# Nanobody substitutions against a YgiT-type zinc finger protein

The target is a YgiT-type zinc finger protein from Bacillaceae.

Target sequence: MDSCPKCQGMLRIGKTFYTFDGNNTEESPIVAFINMPMLCLNAECENYAGEDQSKPRYIVETVKNQVN

Starting nanobody, numbered sequentially along the chain: QVQLVESGGGLVQAGGSLRLSCAASGRSFSNYIIAWFRQAPGKEREFVAAVSGSGVTVYADSVKGRFTISRDNAKNTVFLQMNSLKPEDTAVYYCAAQRRLGIVDSPEAYDYWGQGTQVTVSS

This is the structural model for those sequences.
């Protein structure tokens, strides 16, 4: 998703973060993800992320990509 | 419960190398995610690298290609090999442990912390 569903403004990528997921088994091995929070920066939108993008009050969607 | 003790810090010239150790005591070490964080004076604690119990690793962009995290579950120890050191790597280095899967690069995710070891890189 690249636009805000409320105001149609272009979303911006917030502060990324890493996660580990899985169960440490052959069927579900541990995998690492980079997580990209998608933020609405329209201050008049109800989905507005706020002024501190590193600590958003709302995230439209978090996009995950495997890095291992 | 796990207790963590860092060692291997010191003074090194720019371009040099150091190897930090994080010795863990307590049960079920292999179940813990272990991470290194660092803190320079006047700055917030910064993520460096993390390793899962099975050896999956992630690194901060500022250290990729220069630092390597590894673990030896038989010795209950995690290492941070630091190569090509720069003055901006100067900080107190902390190891930290958590058992939960999820966020690995935030200090708030970690329940157990060592007391830290000073690394000073002179120009």
């Amino acid at each position: 998703m690249d636009s805000c569903p409320k105001c149609q403004g272009m979303l911006r990528i917030g502060k990324t973060f890493y996660t580990f997921d899985g169960n440490n088994t052959e069927e579900s091995p541990i995998v690492a993800f980079i997580n990209m929070p998608m933020l609405c920066l329209n201050a008049e939108c109800e989905n507005y992320a706020g002024e501190d993008q590193s600590k958003p009050r709302y995230i439209v969607e978090t996009v995950k990509n495997q890095v291992n | 419960q796990v207790q963590l003790v860092e060692s291997g810090g010191g003074l090194v010239q720019a371009g040099g190398s150091l190897r930090l150790s994080c010795a863990a005591s307590g049960r079920s070490f292999s179940n813990y995610i272990i991470a290194w964080f660092r803190q320079a004076p006047g700055k917030e604690r910064e993520f460096v690298a993390a390793v899962s119990g099975s050896g999956v690793t992630v690194y901060a962009d500022s250290v990729k290609g220069r630092f390597t995290i590894s673990r030896d579950n038989a010795k209950n120890t995690v290492f941070l090999q630091m190569n090509s050191l720069k003055p901006e790597d100067t900080a107190v280095y902390y190891c930290a442990a958590q058992r939960r899967l999820g966020i690995v690069d935030s200090p708030e995710a970690y329940d157990y912390w060592g007391q830290g070891t000073q690394v000073t890189v002179s120009s």

All structures here are predicted, and each substitution's effect is inferred from them rather than measured.

## Step 1: V104A

V104A, in the binder's CDR3, gives a predicted loss. Both valine and alanine make a backbone-to-backbone hydrogen bond with target Y18 and lie against target Y18 and F20. With the partners unchanged, the likely cost is that a lone methyl group covers less of the two rings. The starting design remains the running best.

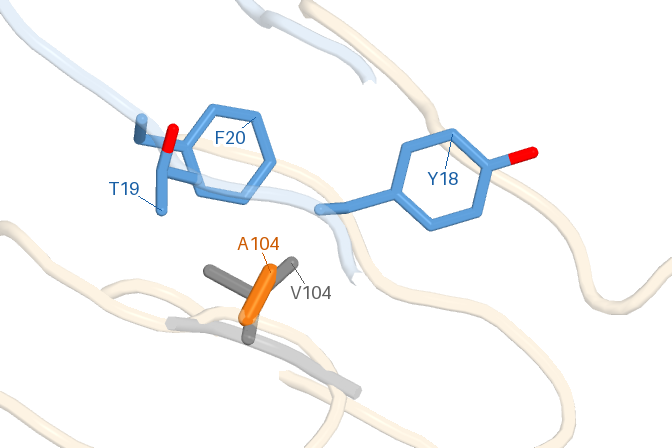
V104A beside target Y18, T19 and F20, with the old side chain gray, the new one orange and target residues blue. Here and below, any dashes link polar atoms that lie close in one sampled model; the text follows the consensus of the predictions, so the two can differ.

## Step 2: G102T

With G102T, the design ranks far lower. The CDR3 glycine hydrogen-bonds to target F20, backbone to backbone, whereas the variant cannot be placed reliably on the target. A branched side chain may crowd this close approach or disfavor the backbone shape it needs. Glycine stays.

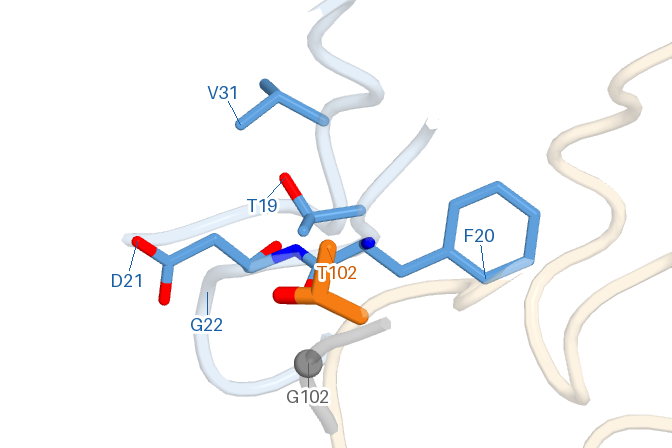
G102T laid onto the earlier pose, near target T19, F20, D21, G22 and V31.

## Step 3: V51Y/S52D

The CDR2 pair V51Y/S52D ranks lower and is dropped. Binder V51 only grazes target F20, while S52 rests against it; after the change, the pose is uncertain. A charge beside the ring could be unfavorable, as could tyrosine's bulk, and the two effects cannot be separated.

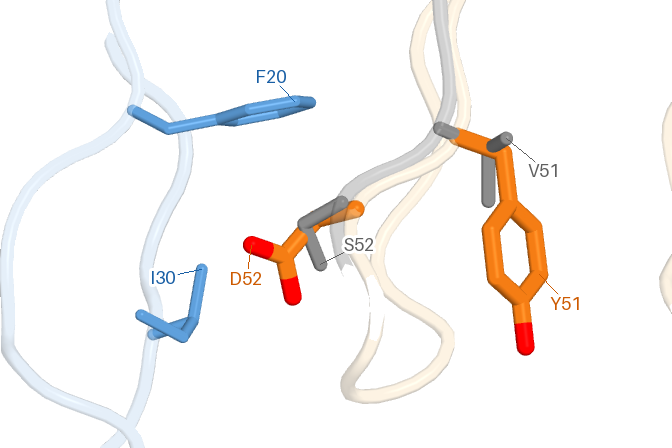
V51Y/S52D with target F20 and I30.

## Step 4: Q98K/D105T

Q98K/D105T, both in CDR3, brings a predicted gain and becomes the running best. Binder Q98 has no consistent partner, and lysine just brushes target N24. T105 keeps what aspartate does, lying against target F17 and Y18 and hydrogen-bonding to the Y18 backbone. A neutral, partly nonpolar side chain may suit these aromatic neighbors better, but neither substitution can take the credit alone.

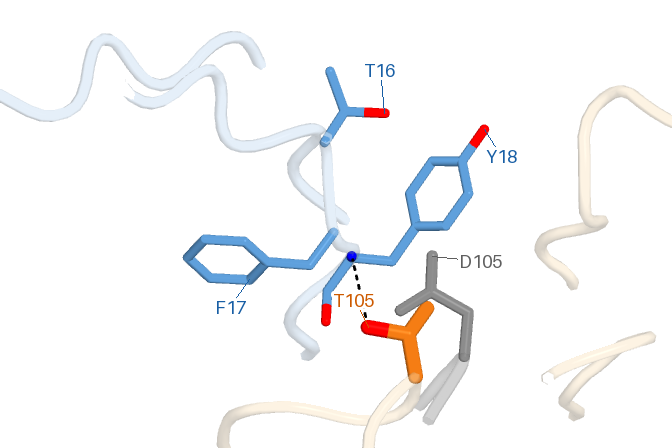
D105T beside target T16, F17 and Y18.

## Step 5: G53P

G53P ranks higher and is carried forward. In the running best, this CDR2 glycine makes a backbone hydrogen bond to target N24. Proline trades it for nonpolar contact with target I30. Binder A50 also regains contact with target F20, and binder V56 with target N68, both seen in the starting design. Proline's ring plausibly helps by covering I30 and stiffening the loop.

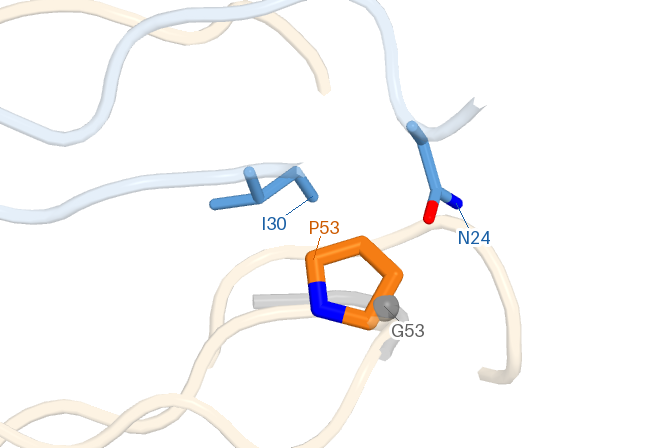
G53P with target N24 and I30.

## Step 6: S28G/I34M

S28G/I34M leaves the ranking essentially level. Neither CDR1 position engages the target consistently, before or after, which fits the lack of effect. The pair is not adopted.

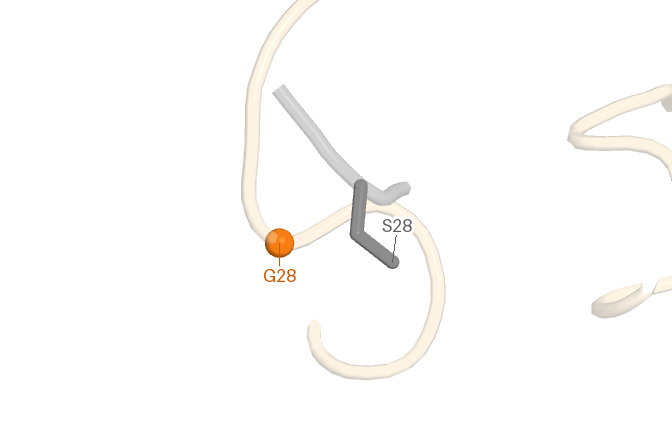
S28G, with no target residue close enough to draw.

## Step 7: P53R/T105D

For P53R/T105D, the result is a predicted loss. Arginine still lies against target I30, and aspartate keeps the contacts with target F17 and Y18, including the hydrogen bond. The contacts therefore do not explain the drop. Added charge beside nonpolar groups or a looser CDR2 could, and the running best keeps P53 and T105.

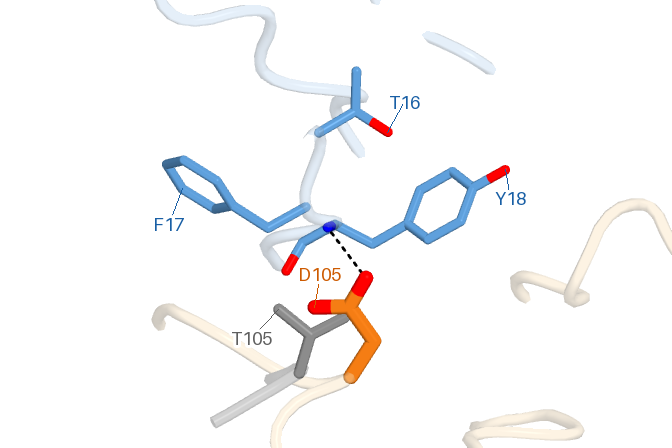
T105D beside target T16, F17 and Y18.

## Step 8: S54Y/Y59V

S54Y/Y59V, in CDR2, ranks far lower and is discarded. Binder S54 lightly touches target N24 and I30, but the larger tyrosine finds no lasting partner. Binder Y59 makes a backbone hydrogen bond to target Y18, which valine merely skims. A new hydrogen bond from binder D61 to Y18 does not compensate. Since valine has the same backbone groups, the lost bond suggests that this segment shifts.

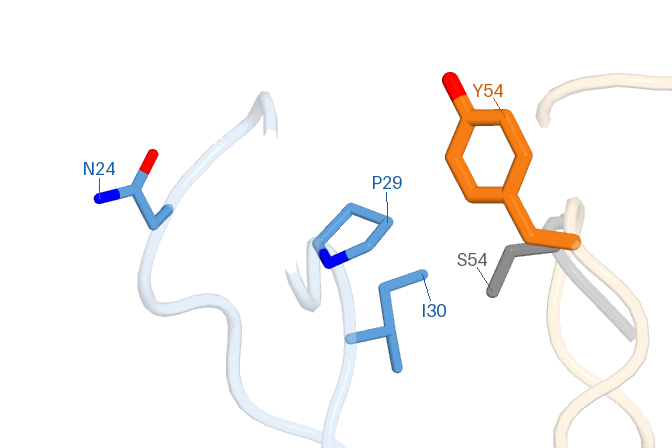
S54Y near target N24, P29 and I30.

## Step 9: I33S/S52T

A large predicted loss follows I33S/S52T, so neither is kept. In the running best, I33 of CDR1 lies against target F20, and S52 of CDR2 meets F20 and I30. The variant has no dependable pose. Serine removes nonpolar surface from one side of F20, while threonine adds a methyl group where space may be tight; either could be responsible.

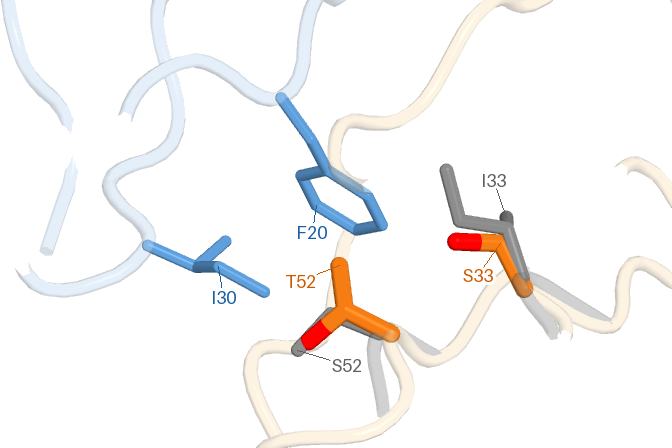
I33S/S52T laid onto the earlier pose, with target F20 and I30.

## Step 10: I34M

On its own, I34M makes no appreciable difference and is left out. Neither side chain holds a contact with the target. Read with step 6, this suggests that S28G is also roughly neutral.

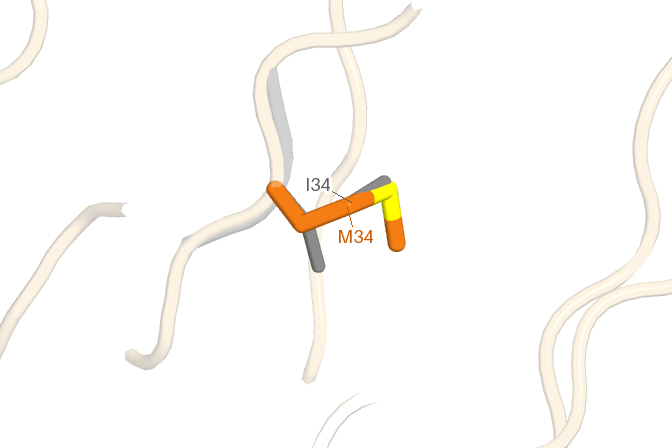
I34M, with no target residue near enough to show.

## Step 11: V58H/G102V

The design carrying V58H/G102V ranks far lower, and the running best stands. Binder V58 spans target Y18 and F20, and G102 supplies the backbone bond to F20; the variant's placement is unresolved. Histidine is larger and more polar than valine and may fit poorly against the rings. Still, the echo of step 2 suggests that a branched residue at 102 could be enough.

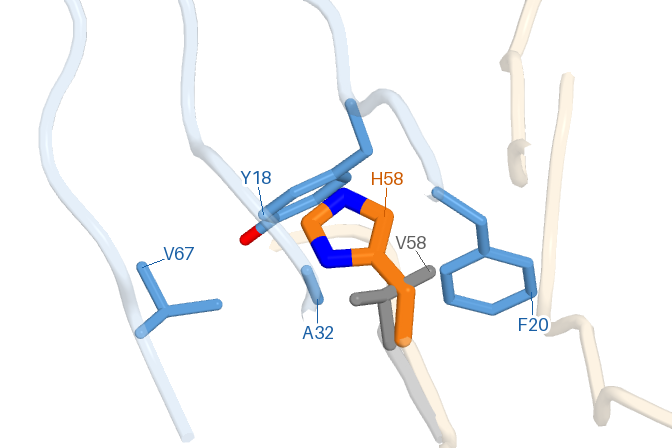
V58H laid onto the earlier pose, near target Y18, F20, A32 and V67.

## Step 12: I33L/T105L

I33L/T105L produces a large predicted loss and is set aside. Binder I33 contacts target F20, and T105 contacts F17 and Y18, but the variant does not dock convincingly. Leucine changes the branching at 33, and at 105 it adds bulk and cannot make a side-chain hydrogen bond. Nonpolar character alone appears insufficient at one or both positions.

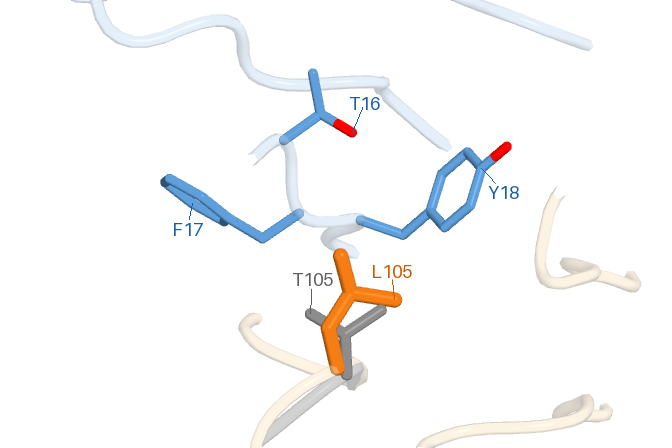
T105L laid onto the earlier pose, beside target T16, F17 and Y18.

## Step 13: S54E/V58T

S54E/V58T also ranks far lower and goes no further. Binder S54 sits at the edge of target N24 and I30, with V58 against Y18 and F20; the variant's pose is too uncertain to read. Threonine keeps valine's shape but brings a hydroxyl to the rings, and glutamate adds length and charge near I30. Either might be costly.

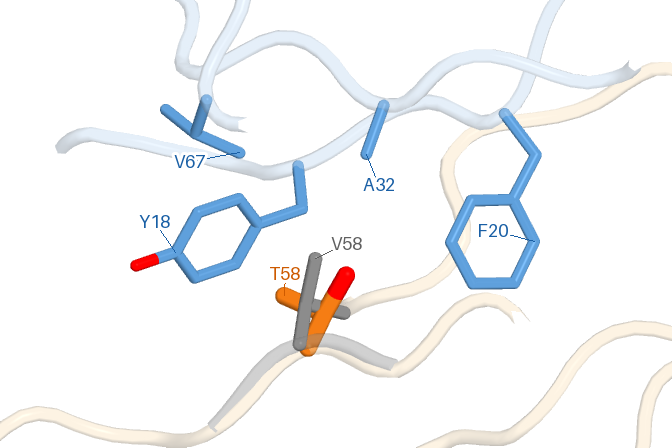
V58T laid onto the earlier pose, near target Y18, F20, A32 and V67.

## Step 14: S28G/L101M

S28G/L101M yields a predicted gain and takes over as the running best. Binder position 28 stays out of contact. In CDR3, methionine keeps leucine's contacts with target F20, D21 and I30 but not G22, and binder V56 loses touch with F20. Fewer contacts do not explain a gain, though a flexible, unbranched chain may fit better. Steps 6 and 10 point to L101M as the likelier contributor, without isolating it.

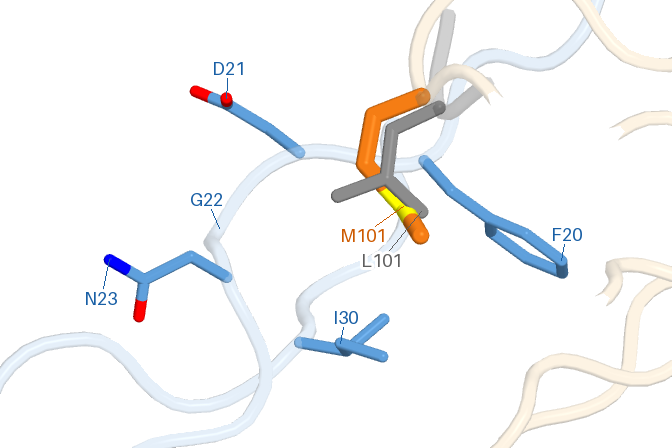
L101M among target F20, D21, G22, N23 and I30.

## Step 15: M101L/T105D

Reverting two positions with M101L/T105D ranks lower. Leucine reaches target G22 instead of D21 while keeping F20 and I30, and binder V56 touches F20 again. Aspartate has the same partners as threonine. The result agrees with steps 4, 7 and 14, though it cannot apportion the loss. M101 and T105 stay.

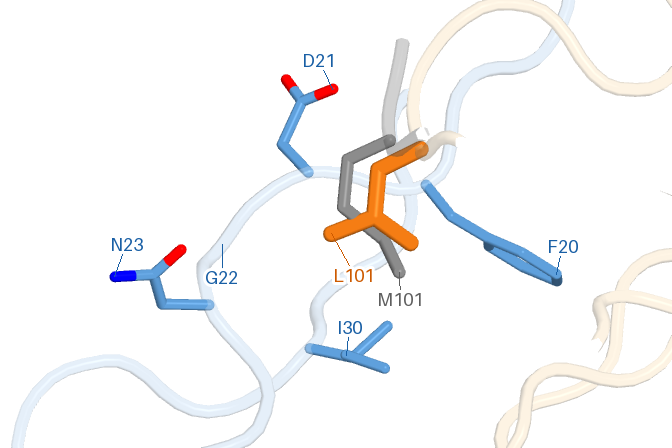
M101L among target F20, D21, G22, N23 and I30.

## Step 16: A50K

The single CDR2 substitution A50K causes a large predicted loss and is rejected. Alanine sits directly against target F20, and with lysine no credible pose emerges. A long, charged side chain probably has neither room nor a polar partner beside that ring.

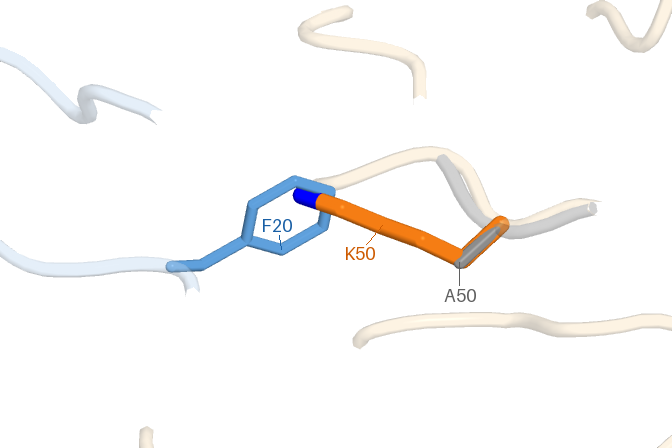
A50K laid onto the earlier pose, beside target F20.

## The final design

The overall best comes from step 14 and carries S28G/G53P/Q98K/L101M/D105T. It ranks far higher than the start, and its predicted interface is moderately confident.

Final sequence: QVQLVESGGGLVQAGGSLRLSCAASGRGFSNYIIAWFRQAPGKEREFVAAVSPSGVTVYADSVKGRFTISRDNAKNTVFLQMNSLKPEDTAVYYCAAKRRMGIVTSPEAYDYWGQGTQVTVSS

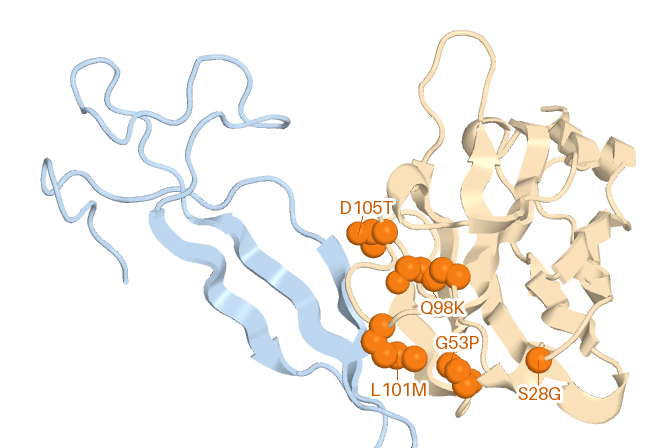
The final complex, with the target pale blue, the binder pale orange and side chains that differ from the start as orange spheres.

## What this target wants

The predictions favor a close, largely nonpolar fit around the target strand bearing F17, Y18 and F20. Binder I33, A50, S52, V58, M101 and V104 surround F20. Target Y18 meets binder F47, V58, V104 and T105, with hydrogen bonds from the Y59 backbone and framework K64. Binder I103 and T105 cover target F17.

CDR3 pairs with that strand through the backbones of G102 and V104. The favored residues are glycine at 102, valine over alanine at 104 and, on evidence from paired substitutions, a small, neutral hydrogen-bonding residue such as threonine at 105. Around target I30, proline at binder 53 is favored over glycine, and methionine at 101 probably over leucine.

The predictions argue against branching at binder 102 and a long, charged residue at 50. Less certainly, since these changes come in pairs, they favor keeping I33 and Y59, small serines at 52 and 54, and a nonpolar valine at 58. The substitutions tried at binder 28 and 34 appear to matter little.